Interviewer: The target is a nucleotidyltransferase domain-containing protein from Archaeoglobus sp.

Target sequence: MTTDVRAHTVDESEREKIVKKLTEVLRGKEEVIFAYLHGSFLTGNFRDVDVAVYLTESKDVSYELNLEVELKEILKLPVDVRILNSAPLSFRFNVIKNGLILFSRDERARSEFESKTISEYHDFAYFRKRYRREALGI

Starting binder: MTRTELKTALLIRKLKTAVREKEDYLRDTQEAGMVSEAQARTIRQEISALQTAIAALKTLLAALEAQ

In silico complex, binder last:
Amino acid sequence: MTTDVRAHTVDESEREKIVKKLTEVLRGKEEVIFAYLHGSFLTGNFRDVDVAVYLTESKDVSYELNLEVELKEILKLPVDVRILNSAPLSFRFNVIKNGLILFSRDERARSEFESKTISEYHDFAYFRKRYRREALGI
Amino acid sequence: MTRTELKTALLIRKLKTAVREKEDYLRDTQEAGMVSEAQARTIRQEISALQTAIAALKTLLAALEAQ
């Protein structure tokens, strides 16, 4: 397992403050419909605070970089932002499965996003499992 | 935004895209059982190197913007 050279650790009280502040900032951005916290920040040592956002419309990497800068200034920790709208299926599923919802301003949109992602992932997993058996003997 | 700032921001975008492509590849192939532990370790090392470069470029960009 590759380890980031600049790993960070926070206690539970600090974690709760970070989550609360992150939620407040993101909720104030009208283009953000819902957001998740994910990655190693939730489980222990972390290099970045990993945030996934679903926007009113998809945007490019420039949006992510600008938001990362803003959040780093506020949290005093490195932040990685990824837009869910056009993210690969496996990433979207991972965020739903292992992430923590920060907020949602449109729960119908979030429910539809999660349902579609889960359905697509399960359909795709069947073909991957068959490949493993035939190609790898598992 | 100055020319140097723009070039720095564009390079950050390019490297971040490369990181994501490697992360997505690693996730997809590990879920499918199509990558060895040695291959996965190499890819993670490449990701780490790129992320270190991105962090340095973000620091540079912030310094340029403060001028």
């Amino acid at each position: 397992m590759t380890t980031d050279v600049r790993a960070h650790t926070v206690d539970e009280s600090e974690r709760e403050k970070i989550v609360k502040k992150l939620t407040e900032v993101l909720r104030g951005k009208e283009e953000v419909i819902f957001a998740y916290l994910h990655g190693s920040f939730l489980t222990g040592n972390f290099r970045d605070v990993d945030v996934a956002v679903y926007l009113t419309e998809s945007k490019d990497v420039s949006y992510e970089l600008n938001l990362e800068v803003e959040l780093k200034e506020i949290l005093k920790l490195p932040v990685d932002v990824r837009i869910l709208n056009s993210a690969p299926l496996s990433f979207r599923f991972n965020v739903i499965k292992n992430g923590l919802i920060l907020f949602s301003r449109d729960e119908r949109a979030r429910s539809e996003f999660e349902s579609k992602t889960i359905s697509e992932y399960h359909d795709f997993a069947y073909f991957r499992k068959r490949y493993r058996r035939e190609a790898l003997g598992i | 935004m100055t020319r140097t700032e723009l070039k720095t921001a564009l390079l950050i975008r390019k490297l971040k895209t490369a990181v994501r492509e490697k992360e997505d590849y690693l996730r997809d192939t590990q879920e499918a059982g199509m990558v060895s532990e040695a291959q996965a370790r190499t890819i993670r090392q490449e990701i780490s190197a790129l992320q270190t470069a991105i962090a340095a470029l973000k620091t540079l960009l912030a310094a340029l913007e403060a001028q």

Designer: All structures and changes in binding here are computed predictions, with no measurement to confirm them.

Interviewer: What happens with Thr52 to Asp, in the binder's second helix?

Designer: It ranks higher and becomes the working design. The starting binder cannot be placed reliably on the target, whereas Asp52 forms salt bridges with the target's Arg6 and Arg47. A negative charge between these loop arginines probably gives the binder an anchor.

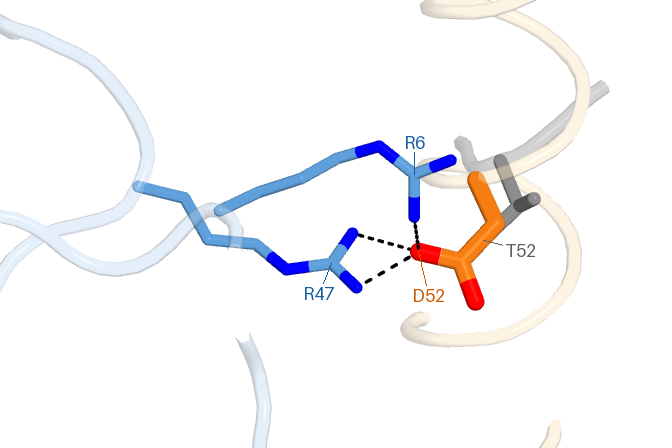
Thr52 to Asp beside the target's Arg6 and Arg47, with the old side chain gray, the new one orange and target residues blue. These views use one predicted model apiece and draw its polar contacts as dashes; the discussion ignores those that don't recur across predictions.

Interviewer: And Arg20 to Gln, in the binder's first helix?

Designer: That is predicted to weaken binding, so Arg20 stays. The arginine forms a salt bridge with the target's Glu64, hydrogen-bonds to the Val81 backbone and lies against Arg82 despite their like charges. With glutamine the binder's placement becomes uncertain, perhaps because the shorter, neutral side chain cannot replace the bridge.

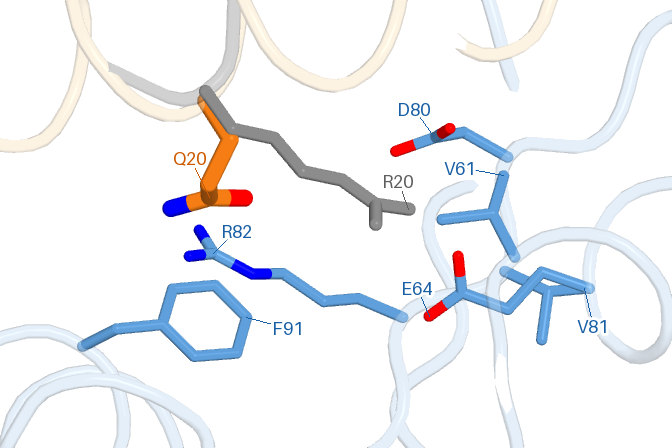
Arg20 to Gln, overlaid on the earlier pose, near the target's Glu64, Val81 and Arg82.

Interviewer: What about Ile12 to Val, in the same helix?

Designer: The ranking is essentially unchanged, and Ile12 is kept. Isoleucine rests against the target's Leu65, while valine, one carbon smaller, only grazes it. The extra hydrophobic contact seems to contribute little.

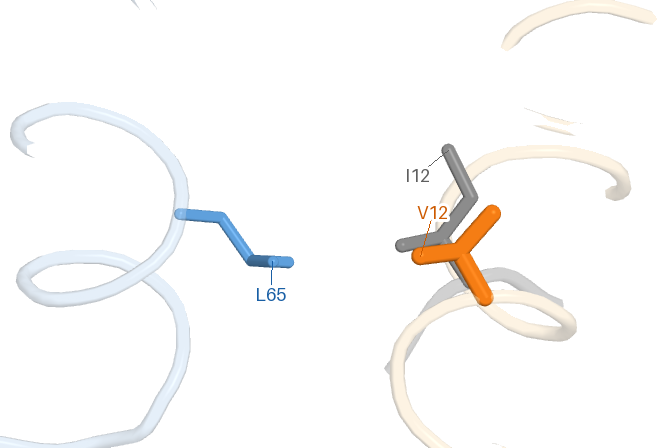
Ile12 to Val beside the target's Leu65.

Interviewer: How does its neighbor fare with Arg13 to Leu?

Designer: The calculation favors it, and it joins the working design. Arginine lies against the target's Val61 and Leu65, and leucine keeps both while adding Ser62. The binder's Lys16 also leaves Leu65, gaining a salt bridge with Glu64 and a hydrogen bond to the Val81 backbone. Leucine plausibly suits this greasy patch better, though the repositioned lysine may share the credit.

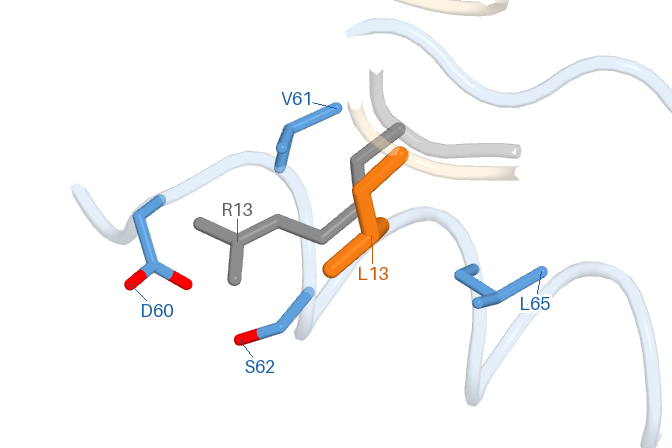
Arg13 to Leu near the target's Val61, Ser62 and Leu65.

Interviewer: What does Gln51 to Phe do in the second helix?

Designer: It ranks far lower and is dropped. Both side chains lie against the target's Arg47, so that contact does not explain the result. Elsewhere, the binder's Leu13 loses Ser62 and Lys16 loses its bridge to Glu64, suggesting that the bulky ring shifts how the binder sits.

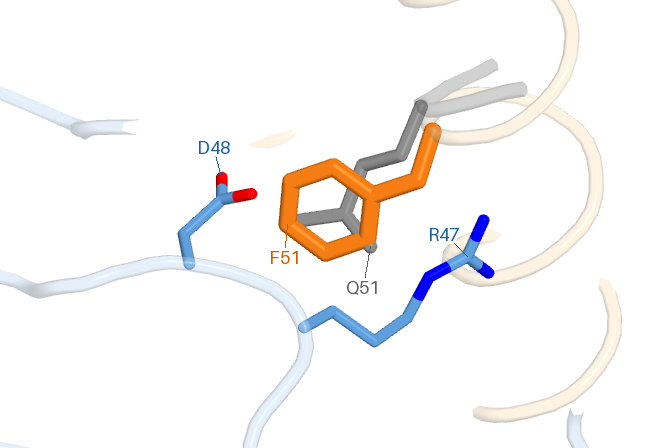
Gln51 to Phe beside the target's Arg47 and Asp48.

Interviewer: And Lys58 to Glu, further along that helix?

Designer: By the model, this candidate is much less likely to bind, so Lys58 remains. Lysine forms a salt bridge with the target's Glu68. Glutamate would presumably turn that attraction into repulsion, and no dependable binding arrangement emerges.

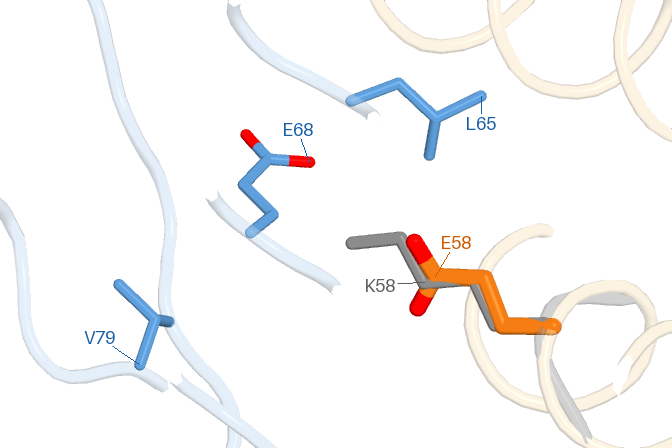
Lys58 to Glu, overlaid on the earlier pose, near the target's Leu65, Glu68 and Val79.

Interviewer: What comes of Asp52 to Gln?

Designer: It is strongly disfavored by the calculation, and we keep Asp52. Aspartate pairs with the target's Arg6 and Arg47, while glutamine merely rests against Val5. Like the original threonine, glutamine is polar but neutral, which points to charge as the requirement here.

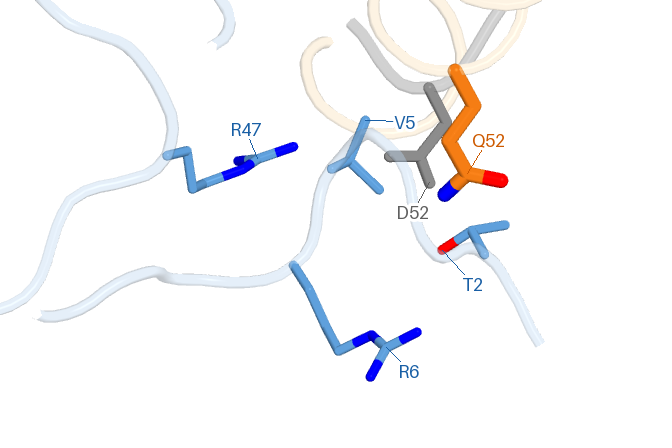
Asp52 to Gln near the target's Val5, Arg6 and Arg47.

Interviewer: In the first helix, how about Asp24 to Ser?

Designer: The substitution is predicted to destabilize the complex and is set aside. Aspartate forms a salt bridge with the target's Arg82 and touches Pro88, but serine just brushes Ser90. The binder's Lys16 also loses some contact with Glu64 and its bond to the Val81 backbone. Leaving Arg82 without its acidic partner is a likely cost.

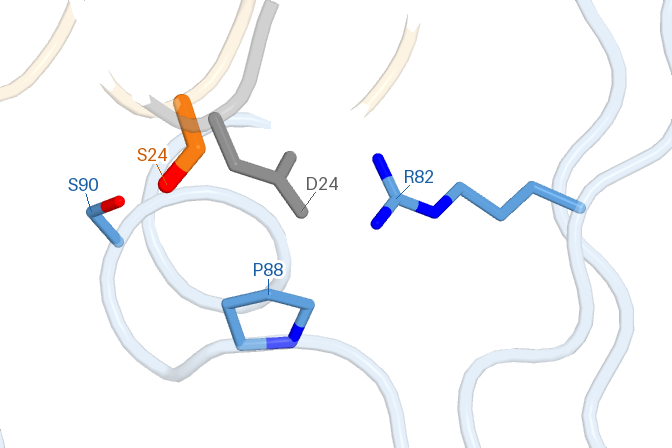
Asp24 to Ser near the target's Arg82, Pro88 and Ser90.

Interviewer: And Asp28 to Ser, one turn along?

Designer: It ranks lower, so Asp28 stays. Aspartate hydrogen-bonds to the target's Ser90, whereas serine makes no lasting contact, probably for lack of reach. The binder's Leu13 also slips off Ser62.

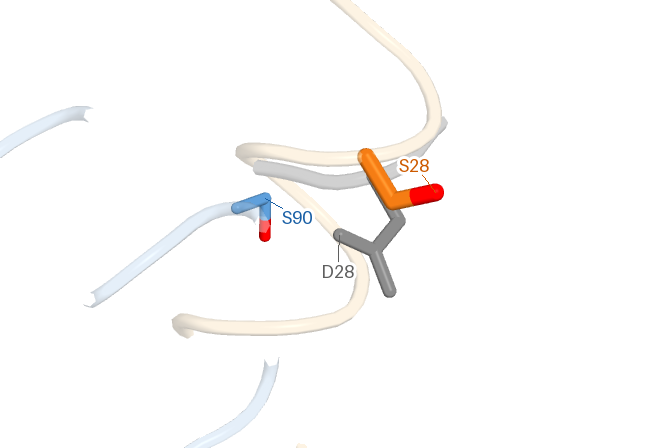
Asp28 to Ser beside the target's Ser90.

Interviewer: What happens with Arg20 to Met?

Designer: Binding is predicted to weaken sharply, and the working design keeps its arginine. Methionine is long and flexible, but cannot reproduce the salt bridge to the target's Glu64 or the hydrogen bond to the Val81 backbone. As with glutamine, the placement becomes uncertain, so the charged tip appears to matter.

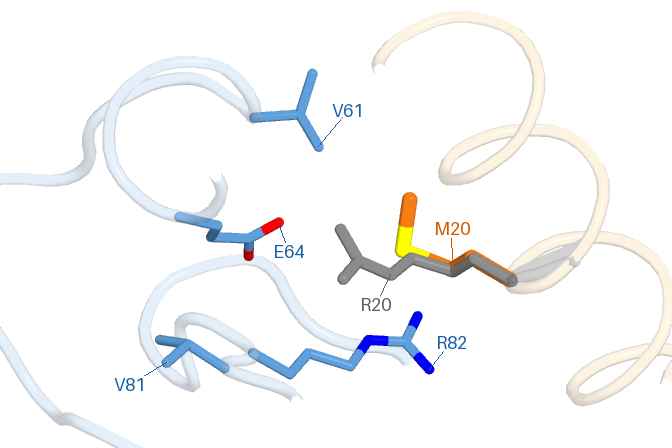
Arg20 to Met, overlaid on the earlier pose, near the target's Glu64, Val81 and Arg82.

Interviewer: How does Lys16 to Arg fare in the first helix?

Designer: The calculation disfavors it, and Lys16 is retained. Lysine lies against the target's Val61 and Glu64, bridges to Glu64, Glu68 and Asp80, and hydrogen-bonds to the Val81 backbone. Arginine keeps only the glutamate bridges, so its broad, flat tip may fit this acidic site less well. Farther away, the binder gains contacts with Asn94 and Arg47 but loses those with Ser62 and Pro88.

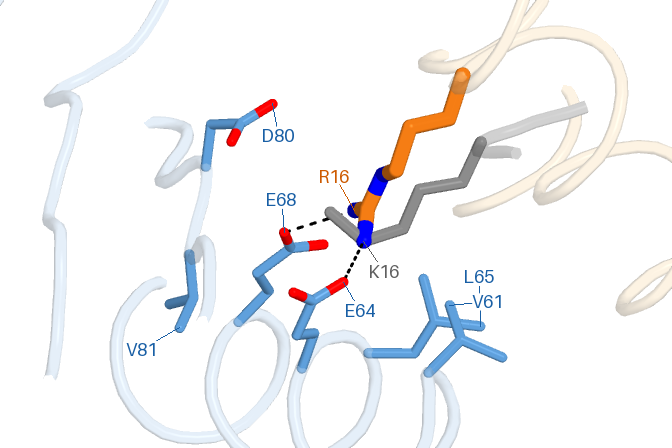
Lys16 to Arg among the target's Val61, Glu64, Glu68, Asp80 and Val81.

Interviewer: And Arg27 to Gln, later in that helix?

Designer: This candidate is less likely to bind, by the model, and is not kept. Arginine sits near the target's like-charged Arg82, but hydrogen-bonds to Ser90 and lies against both Ser90 and Phe91. Glutamine still touches Ser90 and bonds to its backbone, yet misses Phe91. That loss may outweigh any relief from repulsion.

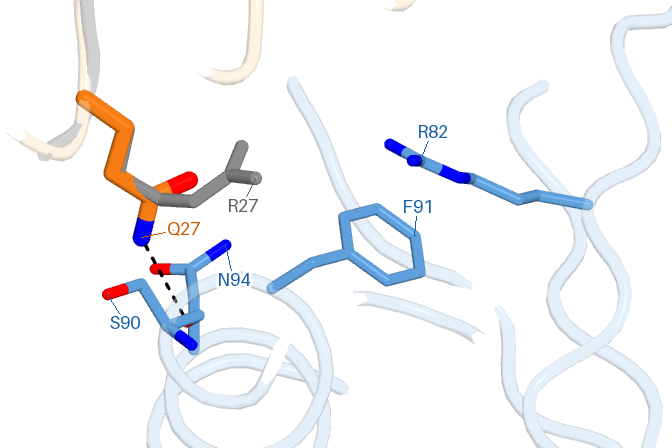
Arg27 to Gln near the target's Arg82, Ser90 and Phe91.

Interviewer: What about Lys58 to Leu?

Designer: It ranks far lower, leaving Lys58 in place. The salt bridge to the target's Glu68 disappears, and leucine only skims Leu65 and Val69. The binder's Lys16 also loses its hold on Glu64 and Val81. Together with the glutamate result, this suggests that position 58 needs a positive charge.

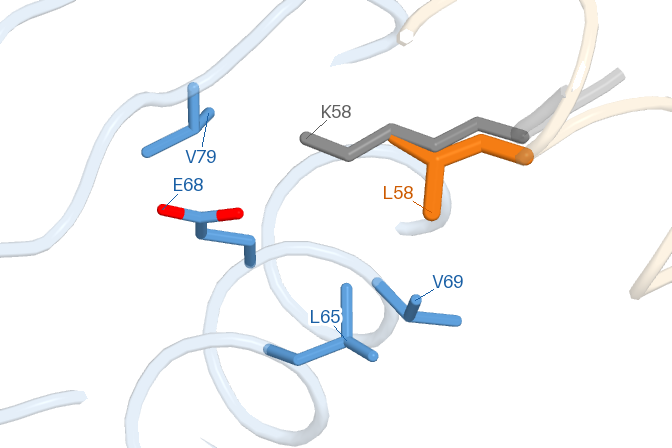
Lys58 to Leu near the target's Leu65, Glu68 and Val69.

Interviewer: How does Gln51 to Lys turn out?

Designer: It is predicted to stabilize the complex and enters the working design. Lysine keeps glutamine's contact with the target's Arg47, adding a backbone hydrogen bond with that residue and a salt bridge to Asp48. The binder's Asp24 loses touch with Pro88, apparently an affordable loss. Unlike glutamine or phenylalanine, lysine complements the loop's acidic residue, which probably explains the gain.

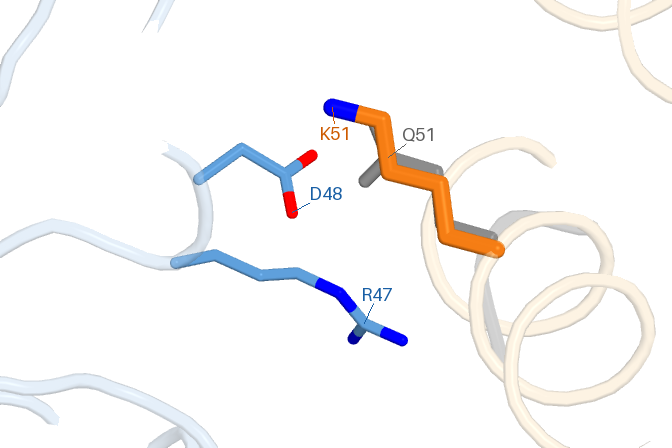
Gln51 to Lys beside the target's Arg47 and Asp48.

Interviewer: And Arg27 to Ile?

Designer: That is disfavored by the calculation, so Arg27 stays. Isoleucine preserves contact with the target's Ser90 and Phe91 but cannot make the hydrogen bond to Ser90, although the binder's Glu31 gains contact with Tyr121. Glutamine offers a bond and isoleucine the Phe91 contact, so arginine may do better by supplying both.

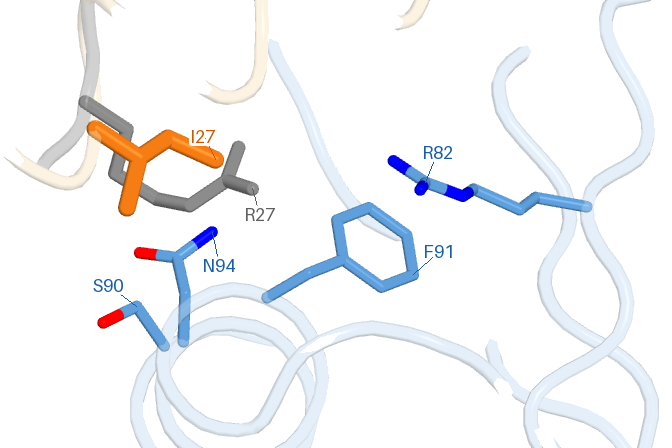
Arg27 to Ile near the target's Arg82, Ser90 and Phe91.

Interviewer: What does Ile12 to Ala do?

Designer: It is predicted to strengthen binding and is carried forward. Alanine, like isoleucine, rests against the target's Leu65. Meanwhile the binder's Lys16 gains contact with Val61 and Glu68, and Glu31 forms a salt bridge with Arg128. A small side chain may let the helix settle better, but since valine makes no clear difference, size alone is an incomplete explanation.

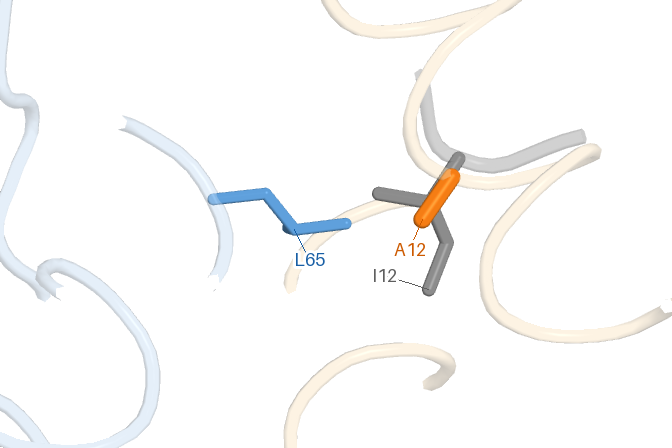
Ile12 to Ala beside the target's Leu65.

Interviewer: Which design comes out best overall?

Designer: The one combining Ile12 to Ala, Arg13 to Leu, Gln51 to Lys and Thr52 to Asp. It ranks far higher than the start, and its interface is predicted with confidence.

Final binder: MTRTELKTALLALKLKTAVREKEDYLRDTQEAGMVSEAQARTIRQEISALKDAIAALKTLLAALEAQ

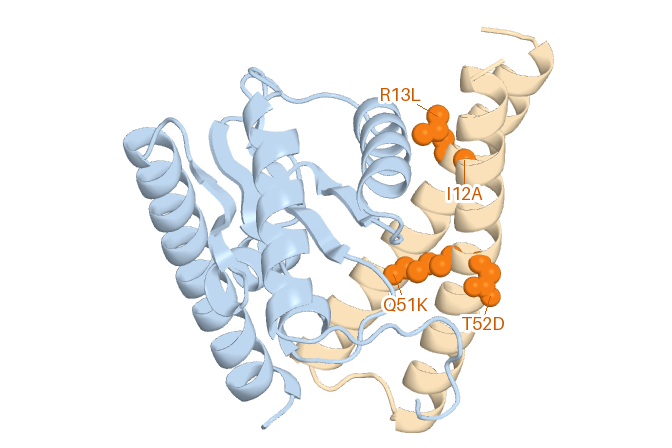
The whole final complex, with the target pale blue, the binder pale orange and side chains that differ from the start as orange spheres.

Interviewer: So what does this target want from a binder?

Designer: The predictions favor closely matched charges around a small hydrophobic patch. On the binder's first helix, Ala12 and Leu13 cover the target's Leu65, with Leu13 also reaching Val61. Lys16 serves the acidic cluster of Glu64, Glu68 and Asp80, and Arg20 pairs with Glu64. Further along, Asp24 meets Arg82, Asp28 bonds to Ser90, and Arg27 combines a bond to Ser90 with contact on Phe91. The binder's Glu31 reaches Tyr121 and Arg128, though no substitution tests it.

On the second helix, the calculation prefers lysine at 51 for the target's Asp48, aspartate at 52 for Arg6 and Arg47, and lysine at 58 for Glu68.

It disfavors neutral replacements at binder positions 20, 27, 52 and 58, an acid at 58, serine at 24 or 28, and phenylalanine at 51. Even keeping the charge can fall short, as arginine at 16 suggests, so a side chain's shape and reach need to match too.